# Mutating a nanobody against photoactive yellow protein

Target, photoactive yellow protein from Bacteroidota: MAKTLNFSEQDAFRVLDDAPEVVLDQADFGIIKMTRKGEVMHYNPYESALAGIAPQDALGKNFFTQIAPCTNNFMVAARFMQEEEPVDETIPYVFTYKMTPTKVTLRLLAPRGEDHVYLLVKKE

Starting nanobody, numbered sequentially along its chain: QVQLQESGGGLVQPGGSLRLSCAASGTLIINSVMGWYRQAPGKERELVASIYVNDYKNYAESVEGRFTISRDNVKNTLYLQMNSLKPEDTAMYYCRDLIDDSWGQGTQVTVSS

All structures here are computer models of the complex, and all binding outcomes are predictions drawn from them rather than measurements.

1. The mutation p.Asn54Arg, in CDR2, was predicted to weaken binding. Asn54 had hydrogen-bonded to the backbone of target Pro69 and Asn72 and rested against target Asn72 and Asn73. With arginine, the nanobody could not be placed reliably. A short amide probably suited these backbone groups better than a long, charged side chain. The starting sequence remained the working design.

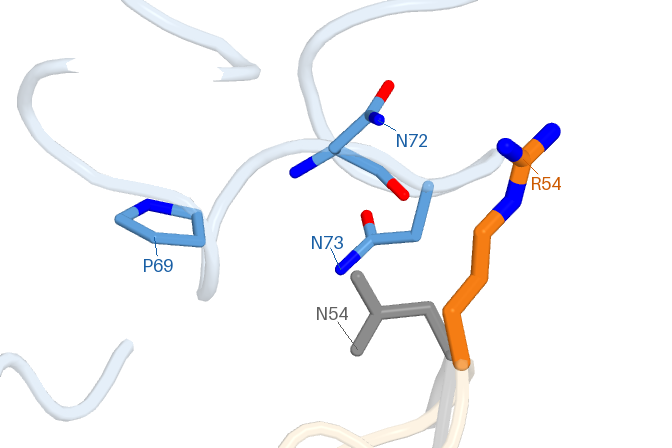
The mutation p.Asn54Arg beside target Pro69, Asn72 and Asn73, with the old side chain in gray, the new one in orange and target residues in blue. In every panel, a dashed line is a polar contact in that particular model; the text goes by what most predictions agree on, which may be fewer bonds.

2. Together, p.Tyr52Leu and p.Asn58Ile in CDR2 ranked lower and were discarded. Tyr52 had lain against target Cys70 and Tyr93, with hydrogen bonds to the backbone of target Val94 and Thr96 and to the Thr96 side chain. Asn58 had also bonded to that threonine. Neither replacement has a side chain able to hydrogen-bond, which may explain why no dependable complex emerged.

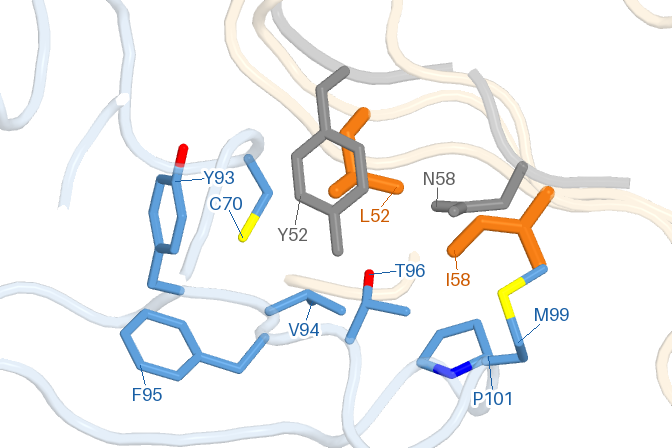
The mutations p.Tyr52Leu and p.Asn58Ile, with target Cys70, Tyr93 to Thr96, Met99 and Pro101.

3. The CDR2 pair p.Tyr52Asp and p.Tyr56Asn was predicted to be deleterious and was dropped. Tyr56 had covered target Pro69 and Cys70, sharing the cysteine with Tyr52. The variant's binding position was uncertain. Both new residues can form hydrogen bonds, but they presumably lacked the reach and broad surface of the aromatic rings.

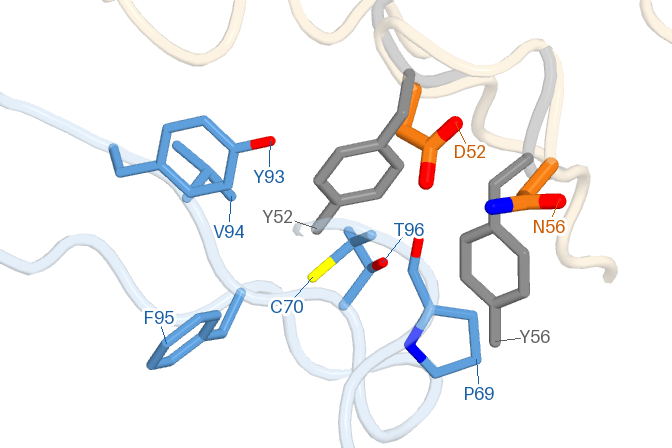
The mutations p.Tyr52Asp and p.Tyr56Asn, with target Pro69, Cys70 and Tyr93 to Thr96.

4. With p.Ser32Asn in CDR1, p.Ser50Ala in CDR2 and p.Ile99Phe in CDR3, predicted binding was greatly improved. Ile99 had packed against target Pro92, whereas Phe99 spread across Pro92, Tyr93 and Val94 and kept the backbone hydrogen bond to target Lys103. Position 32 made no lasting contact before or after, and Ala50 only grazed target Thr96. Elsewhere, binder Val33 met target Val94, binder Tyr37 replaced Leu98 against target Pro101, and binder Asn58 gained a bond to the target Thr96 backbone. Fuller coverage of a nonpolar strand by the ring is a plausible explanation, although no mutation was tested alone. All three entered the working design.

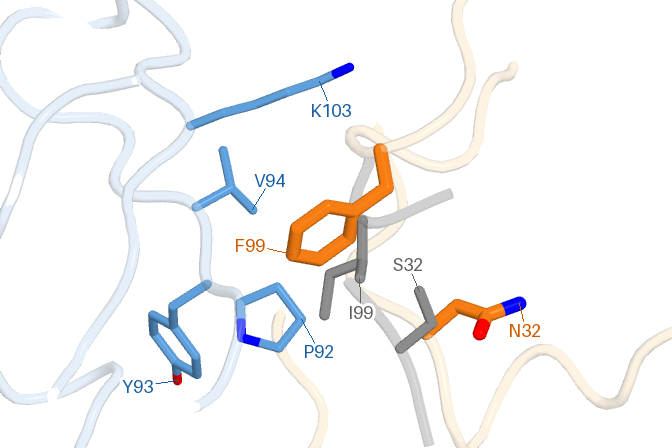
The mutations p.Ile99Phe and p.Ser32Asn, with target Pro92, Tyr93, Val94 and Lys103.

5. Combining p.Tyr52Val and p.Tyr56Phe in CDR2 was predicted to be very harmful, so neither was kept. The modeling gave no trustworthy arrangement. Phenylalanine preserved the ring that had faced target Pro69 and Cys70, but valine offered neither the ring nor the hydroxyl that had reached toward target Val94 and Thr96. Position 52 was therefore the likelier cause, though the pair could not be separated.

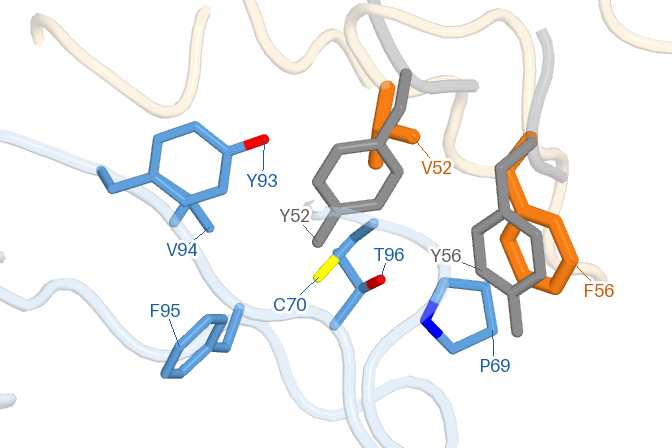
The mutations p.Tyr52Val and p.Tyr56Phe, with target Pro69, Cys70 and Tyr93 to Thr96.

6. In CDR1, p.Ile29Ser was predicted to be beneficial and joined the working design. Neither residue touched the target consistently, so direct contacts did not explain the gain. The interface did shift: binder Tyr52 settled against target Thr96, binder Leu98 returned to target Pro101, and binder Val53 and Asn54 left target Asn73. A small polar residue may have let the loop sit more comfortably.

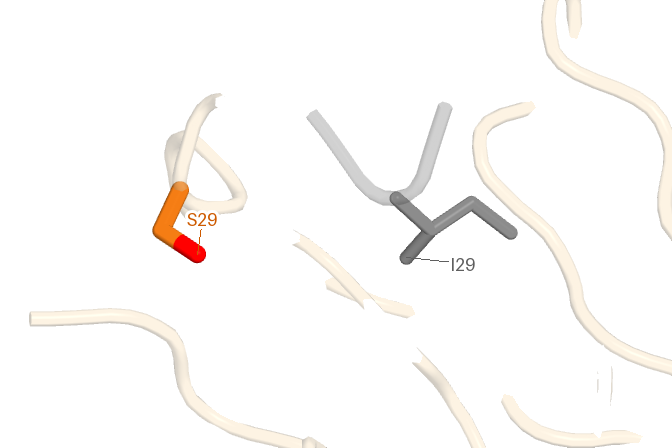
The mutation p.Ile29Ser, with the old binder laid onto the new pose and no target residue near enough to be drawn.

7. A variant carrying p.Leu98Tyr, p.Phe99Arg and p.Asp101Ser in CDR3 ranked far lower and was set aside. Leu98 had packed against target Val94 and Pro101, Phe99 had covered target Pro92 to Val94, and Asp101 had formed a salt bridge with target Lys103. No reliable pose was found. Removing a negative charge and adding a positive one near that lysine was probably unfavorable, as was disturbing the nonpolar packing.

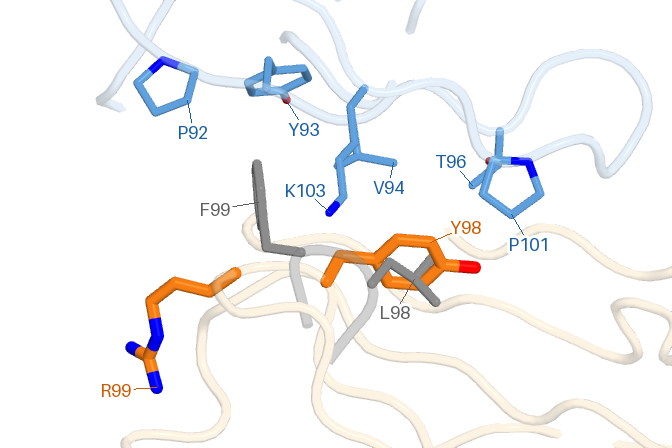
The mutations p.Leu98Tyr and p.Phe99Arg laid onto the earlier design's pose, with target Pro92 to Val94, Thr96, Pro101 and Lys103.

8. Introducing p.Ile30Asp in CDR1 and p.Tyr59Gln in CDR2 was predicted to weaken binding sharply, and the working design stayed as it was. Ile30 had only brushed target Met75, and Tyr59 had been just as marginal at target Met99. The variant could not be docked with confidence, a large effect that such light contacts did not explain.

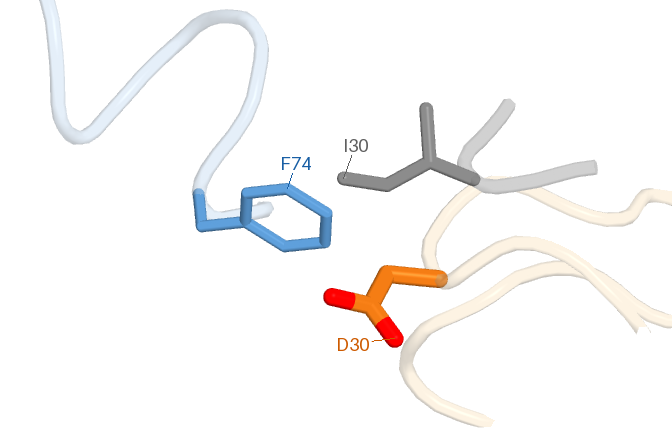
The mutation p.Ile30Asp laid onto the earlier design's pose, with target Phe74.

9. On its own, p.Asn58Met in CDR2 reduced predicted binding and was not retained. Asn58 had hydrogen-bonded to both the backbone and side chain of target Thr96 while touching target Met99. Methionine packed against both residues but made neither bond. Binder Leu47, in the framework, also lost contact with target Thr96, as did binder Phe99 with target Tyr93. Nonpolar packing apparently could not replace the amide's hydrogen bonds.

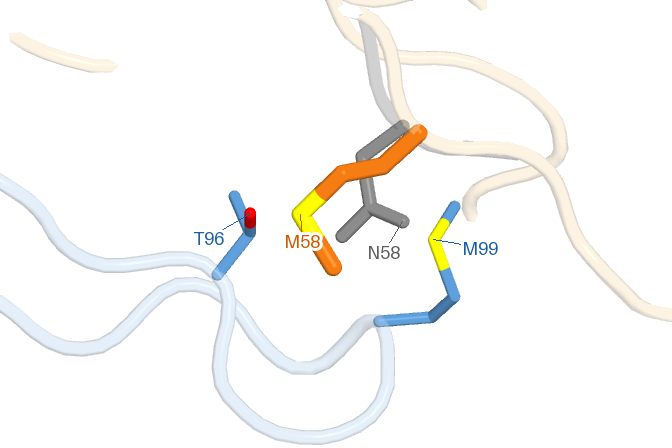
The mutation p.Asn58Met, with target Thr96 and Met99.

10. The CDR2 mutation p.Val53Ile was predicted to be neutral. Valine and isoleucine both leaned on target Phe74, and the extra carbon found no new partner. The position seemed to tolerate a slightly larger branched side chain without rewarding it, and the working design kept valine.

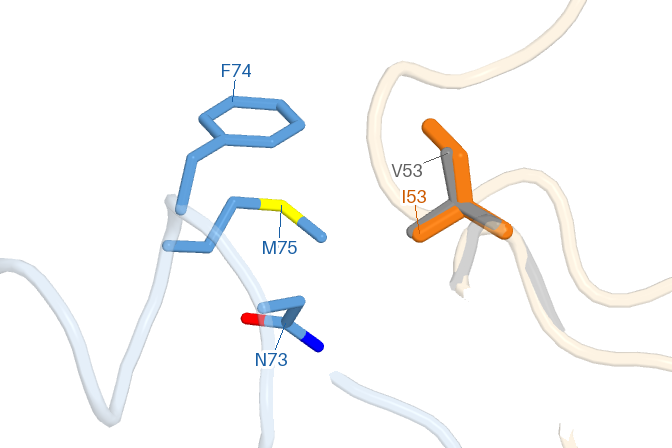
The mutation p.Val53Ile, with target Asn73, Phe74 and Met75.

11. Pairing p.Asp55Gly with p.Tyr59Gln, both in CDR2, was predicted to strengthen binding, and both were carried forward. Position 55 had no persistent target contact in either form, and Gln59 skimmed target Met99 as the tyrosine had. Binder Leu47 lost its contact with target Thr96. These contacts did not account for the improvement. Glycine can adopt backbone angles that other residues find difficult, so it may have eased the turn between binder Asn54 and Tyr56, and it also removed a charge.

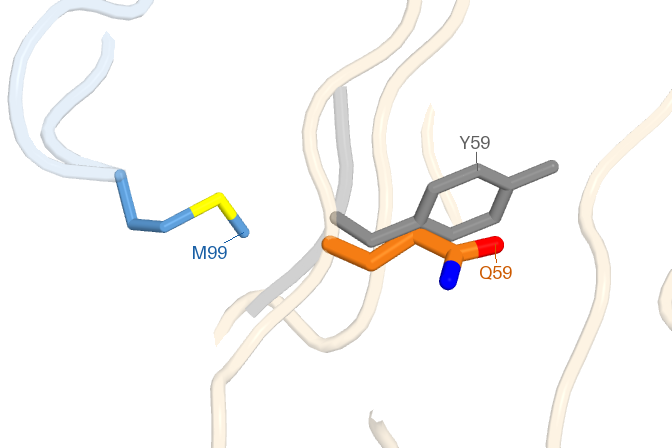
The mutation p.Tyr59Gln, with target Met99.

12. With p.Tyr52Trp and p.Tyr56Leu in CDR2, predicted binding fell steeply, and the variant was rejected. Tyr52 had been touching target Cys70 and Thr96 and bonding to Val94 and Thr96, while Tyr56 lay on target Pro69 and Cys70. The new complex had no well-defined geometry. Tryptophan is aromatic but bulkier and lacks the hydroxyl, and leucine has no flat face, so either could have spoiled the fit.

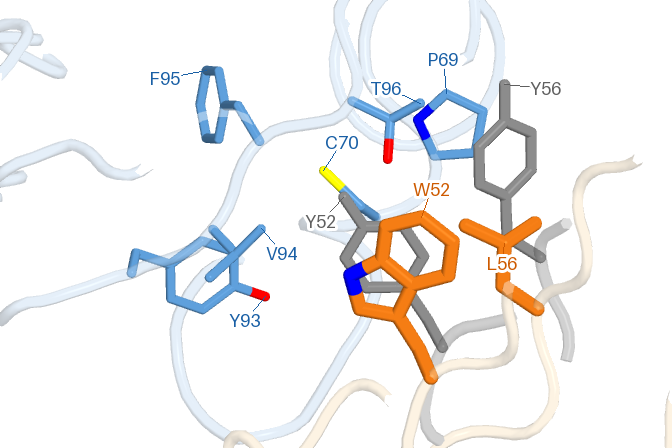
The mutations p.Tyr52Trp and p.Tyr56Leu, with target Pro69, Cys70 and Tyr93 to Thr96.

13. Made alone, p.Ile30Asp in CDR1 was predicted to be helpful and became part of the working design. Ile30 had been resting on target Met75, and Asp30 touched both Phe74 and Met75. No salt bridge or hydrogen bond appeared, so the added contact was at most a partial explanation. This sequence differed from variant 8 only in having Gly55 instead of Asp55. The value of a mutation thus depended on its background, perhaps because aspartates at binder positions 30 and 55 were unfavorable together.

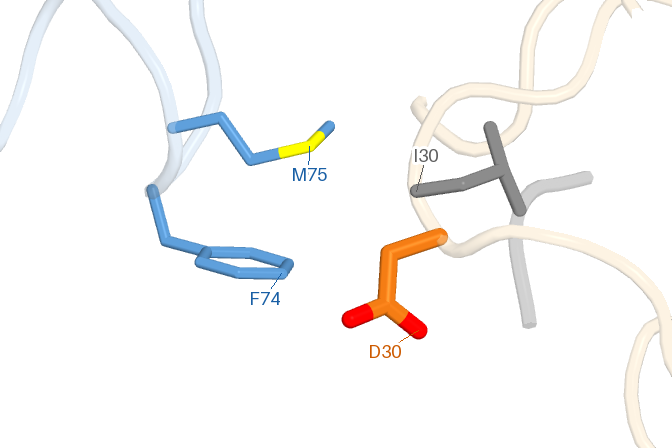
The mutation p.Ile30Asp, with target Phe74 and Met75.

14. The CDR3 mutations p.Phe99Tyr and p.Asp101Gln were predicted to be strongly deleterious and were left out. Tyr99 still packed against target Pro92 and Val94, but the backbone hydrogen bond to target Lys103 disappeared. Gln101 touched that lysine without the aspartate's salt bridge, and binder Asp30 slipped off target Phe74. Losing the polar links to the lysine probably mattered more than preserving the ring's packing.

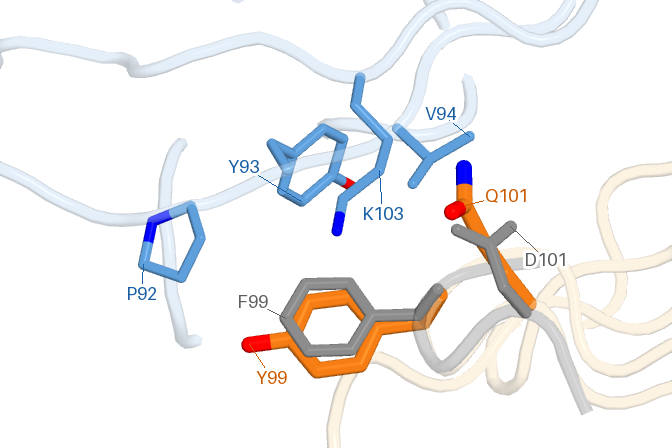
The mutations p.Phe99Tyr and p.Asp101Gln, with target Pro92, Tyr93, Val94 and Lys103.

15. Combining p.Asp30Thr and p.Val33Ala in CDR1 with p.Asp101Tyr in CDR3 ranked much lower, and none was adopted. Thr30 lost target Phe74 and hardly reached Met75, while Ala33 kept only a faint contact with target Val94. Tyr101 packed against and hydrogen-bonded to target Lys103 but could not pair with its charge. Binder Asn31 lost target Met75 and its bond to the Pro92 backbone, and binder Asn58 lost its bond to the target Thr96 backbone. New contacts from binder Asn32 to target Tyr93 and the Val94 backbone, and from binder Leu98 to Val94, apparently did not compensate.

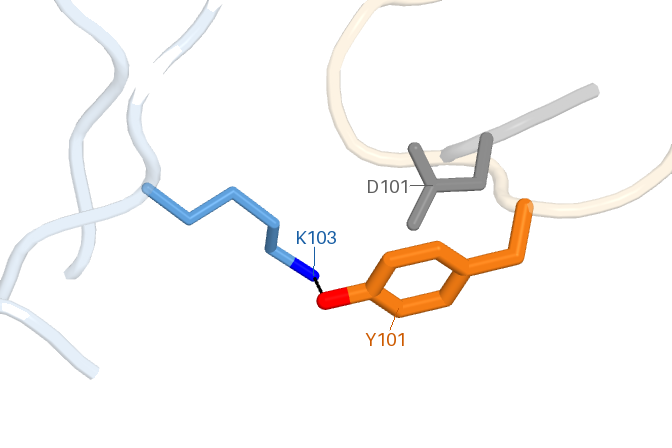
The mutation p.Asp101Tyr, with target Lys103.

16. Predicted binding was greatly reduced by p.Val33Tyr in CDR1 together with p.Gln59Met in CDR2, and the working design was unchanged. Where Val33 had only grazed target Val94 and Thr96, Tyr33 packed against both and hydrogen-bonded to the threonine. Met59 remained marginal at target Met99. Binder Asn58 and Phe99 gained some packing, but binder Tyr52 lost all its interactions with target Thr96. The new ring seemed to win its contacts by displacing a better-placed neighbor.

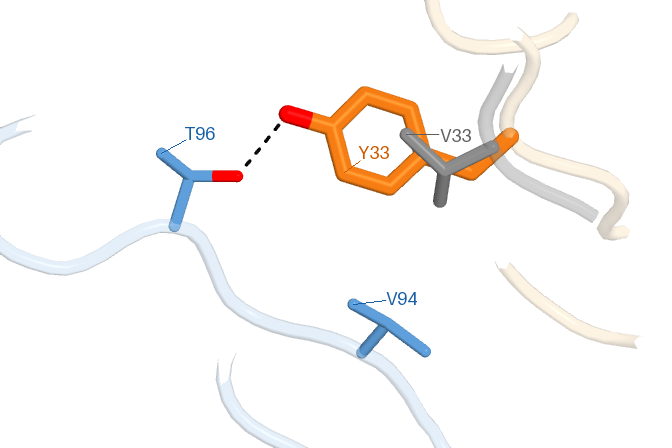
The mutation p.Val33Tyr, with target Val94 and Thr96.

17. The mutations p.Asn31Val in CDR1 and p.Leu98Met in CDR3 were predicted to weaken binding substantially and were not taken forward. Asn31 had touched target Met75 and Tyr93 and hydrogen-bonded to the Pro92 backbone, whereas Val31 made no stable contact. Met98 kept target Pro101 and added Val94. Binder Tyr37 and Phe99 gained packing, while binder Asp30 and Tyr52 lost some. The missing asparagine was the likelier cause, though it was not tested separately.

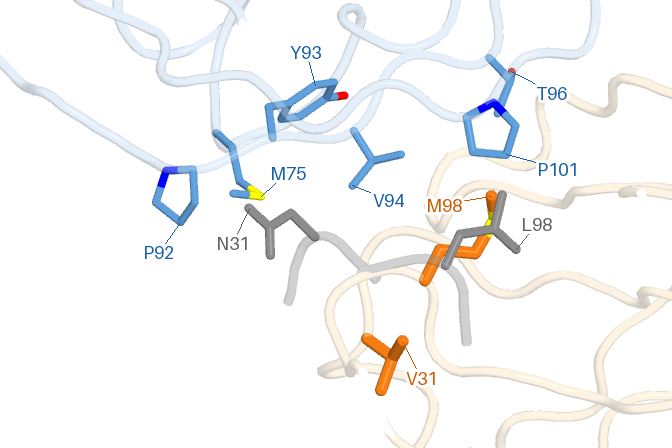
The mutations p.Leu98Met and p.Asn31Val, with target Met75, Pro92 to Val94, Thr96 and Pro101.

18. Together, p.Asn54Met and p.Asn58Val in CDR2 and p.Asp101Leu in CDR3 ranked far lower and were discarded. Met54 traded hydrogen bonds to the backbone of target Pro69 and Asn72 for packing on Asn73, Phe74 and Met75. Val58 touched target Thr96 and Met99 without the backbone bond, and Leu101 lost target Lys103 altogether. Binder Phe99 gained target Tyr93, while binder Asp30 left target Phe74. Hydrophobic surface again appeared to be a poor substitute for well-placed polar groups.

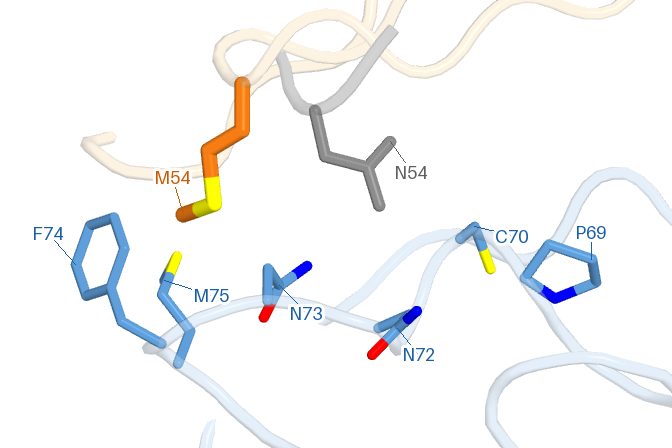
The mutation p.Asn54Met, with target Pro69, Cys70 and Asn72 to Met75.

The best design overall was variant 13, which ranked far above the starting nanobody and had a confidently modeled interface. It carried p.Ile29Ser, p.Ile30Asp, p.Ser32Asn, p.Ser50Ala, p.Asp55Gly, p.Tyr59Gln and p.Ile99Phe.

Final sequence: QVQLQESGGGLVQPGGSLRLSCAASGTLSDNNVMGWYRQAPGKERELVAAIYVNGYKNQAESVEGRFTISRDNVKNTLYLQMNSLKPEDTAMYYCRDLFDDSWGQGTQVTVSS

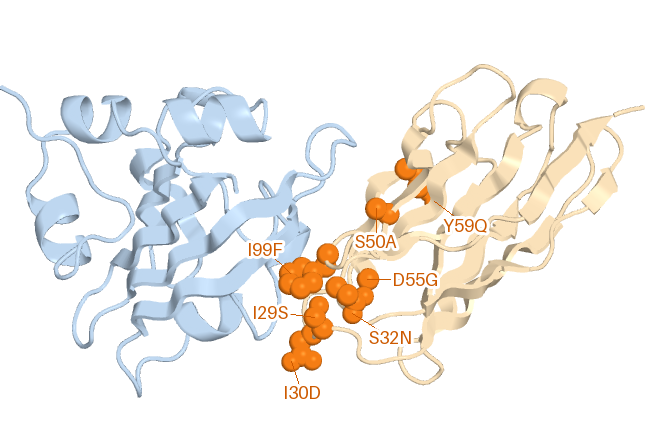
The whole final complex, with the target in pale blue, the binder in pale orange and side chains that differ from the start as orange spheres.

Against this target, the predictions favored polar side chains that reach exposed backbone: binder Asn31 at target Pro92, Tyr52 at target Val94 and Thr96, Asn54 at target Pro69 and Asn72, and Asn58 at target Thr96. They also favored a negative charge at binder position 101, opposite target Lys103. Around these anchors, the preferred packing came from binder Phe99 on target Pro92 and Val94, Tyr56 on target Pro69 and Cys70, and Leu47 and Leu98 on target Pro101. Small residues at binder positions 29 and 55 accompanied gains without touching the target, and Asp30, beside target Phe74 and Met75, was favored only with Gly55 present. Many of these preferences were inferred from combined mutations, while those for Ser29, Asp30, Asn54 and Asn58 had support from single changes.

The predictions argued against replacing the tyrosine pair at binder positions 52 and 56, crowding Tyr52 with a large residue at position 33, giving up the salt bridge, or exchanging hydrogen bonds for extra nonpolar contact.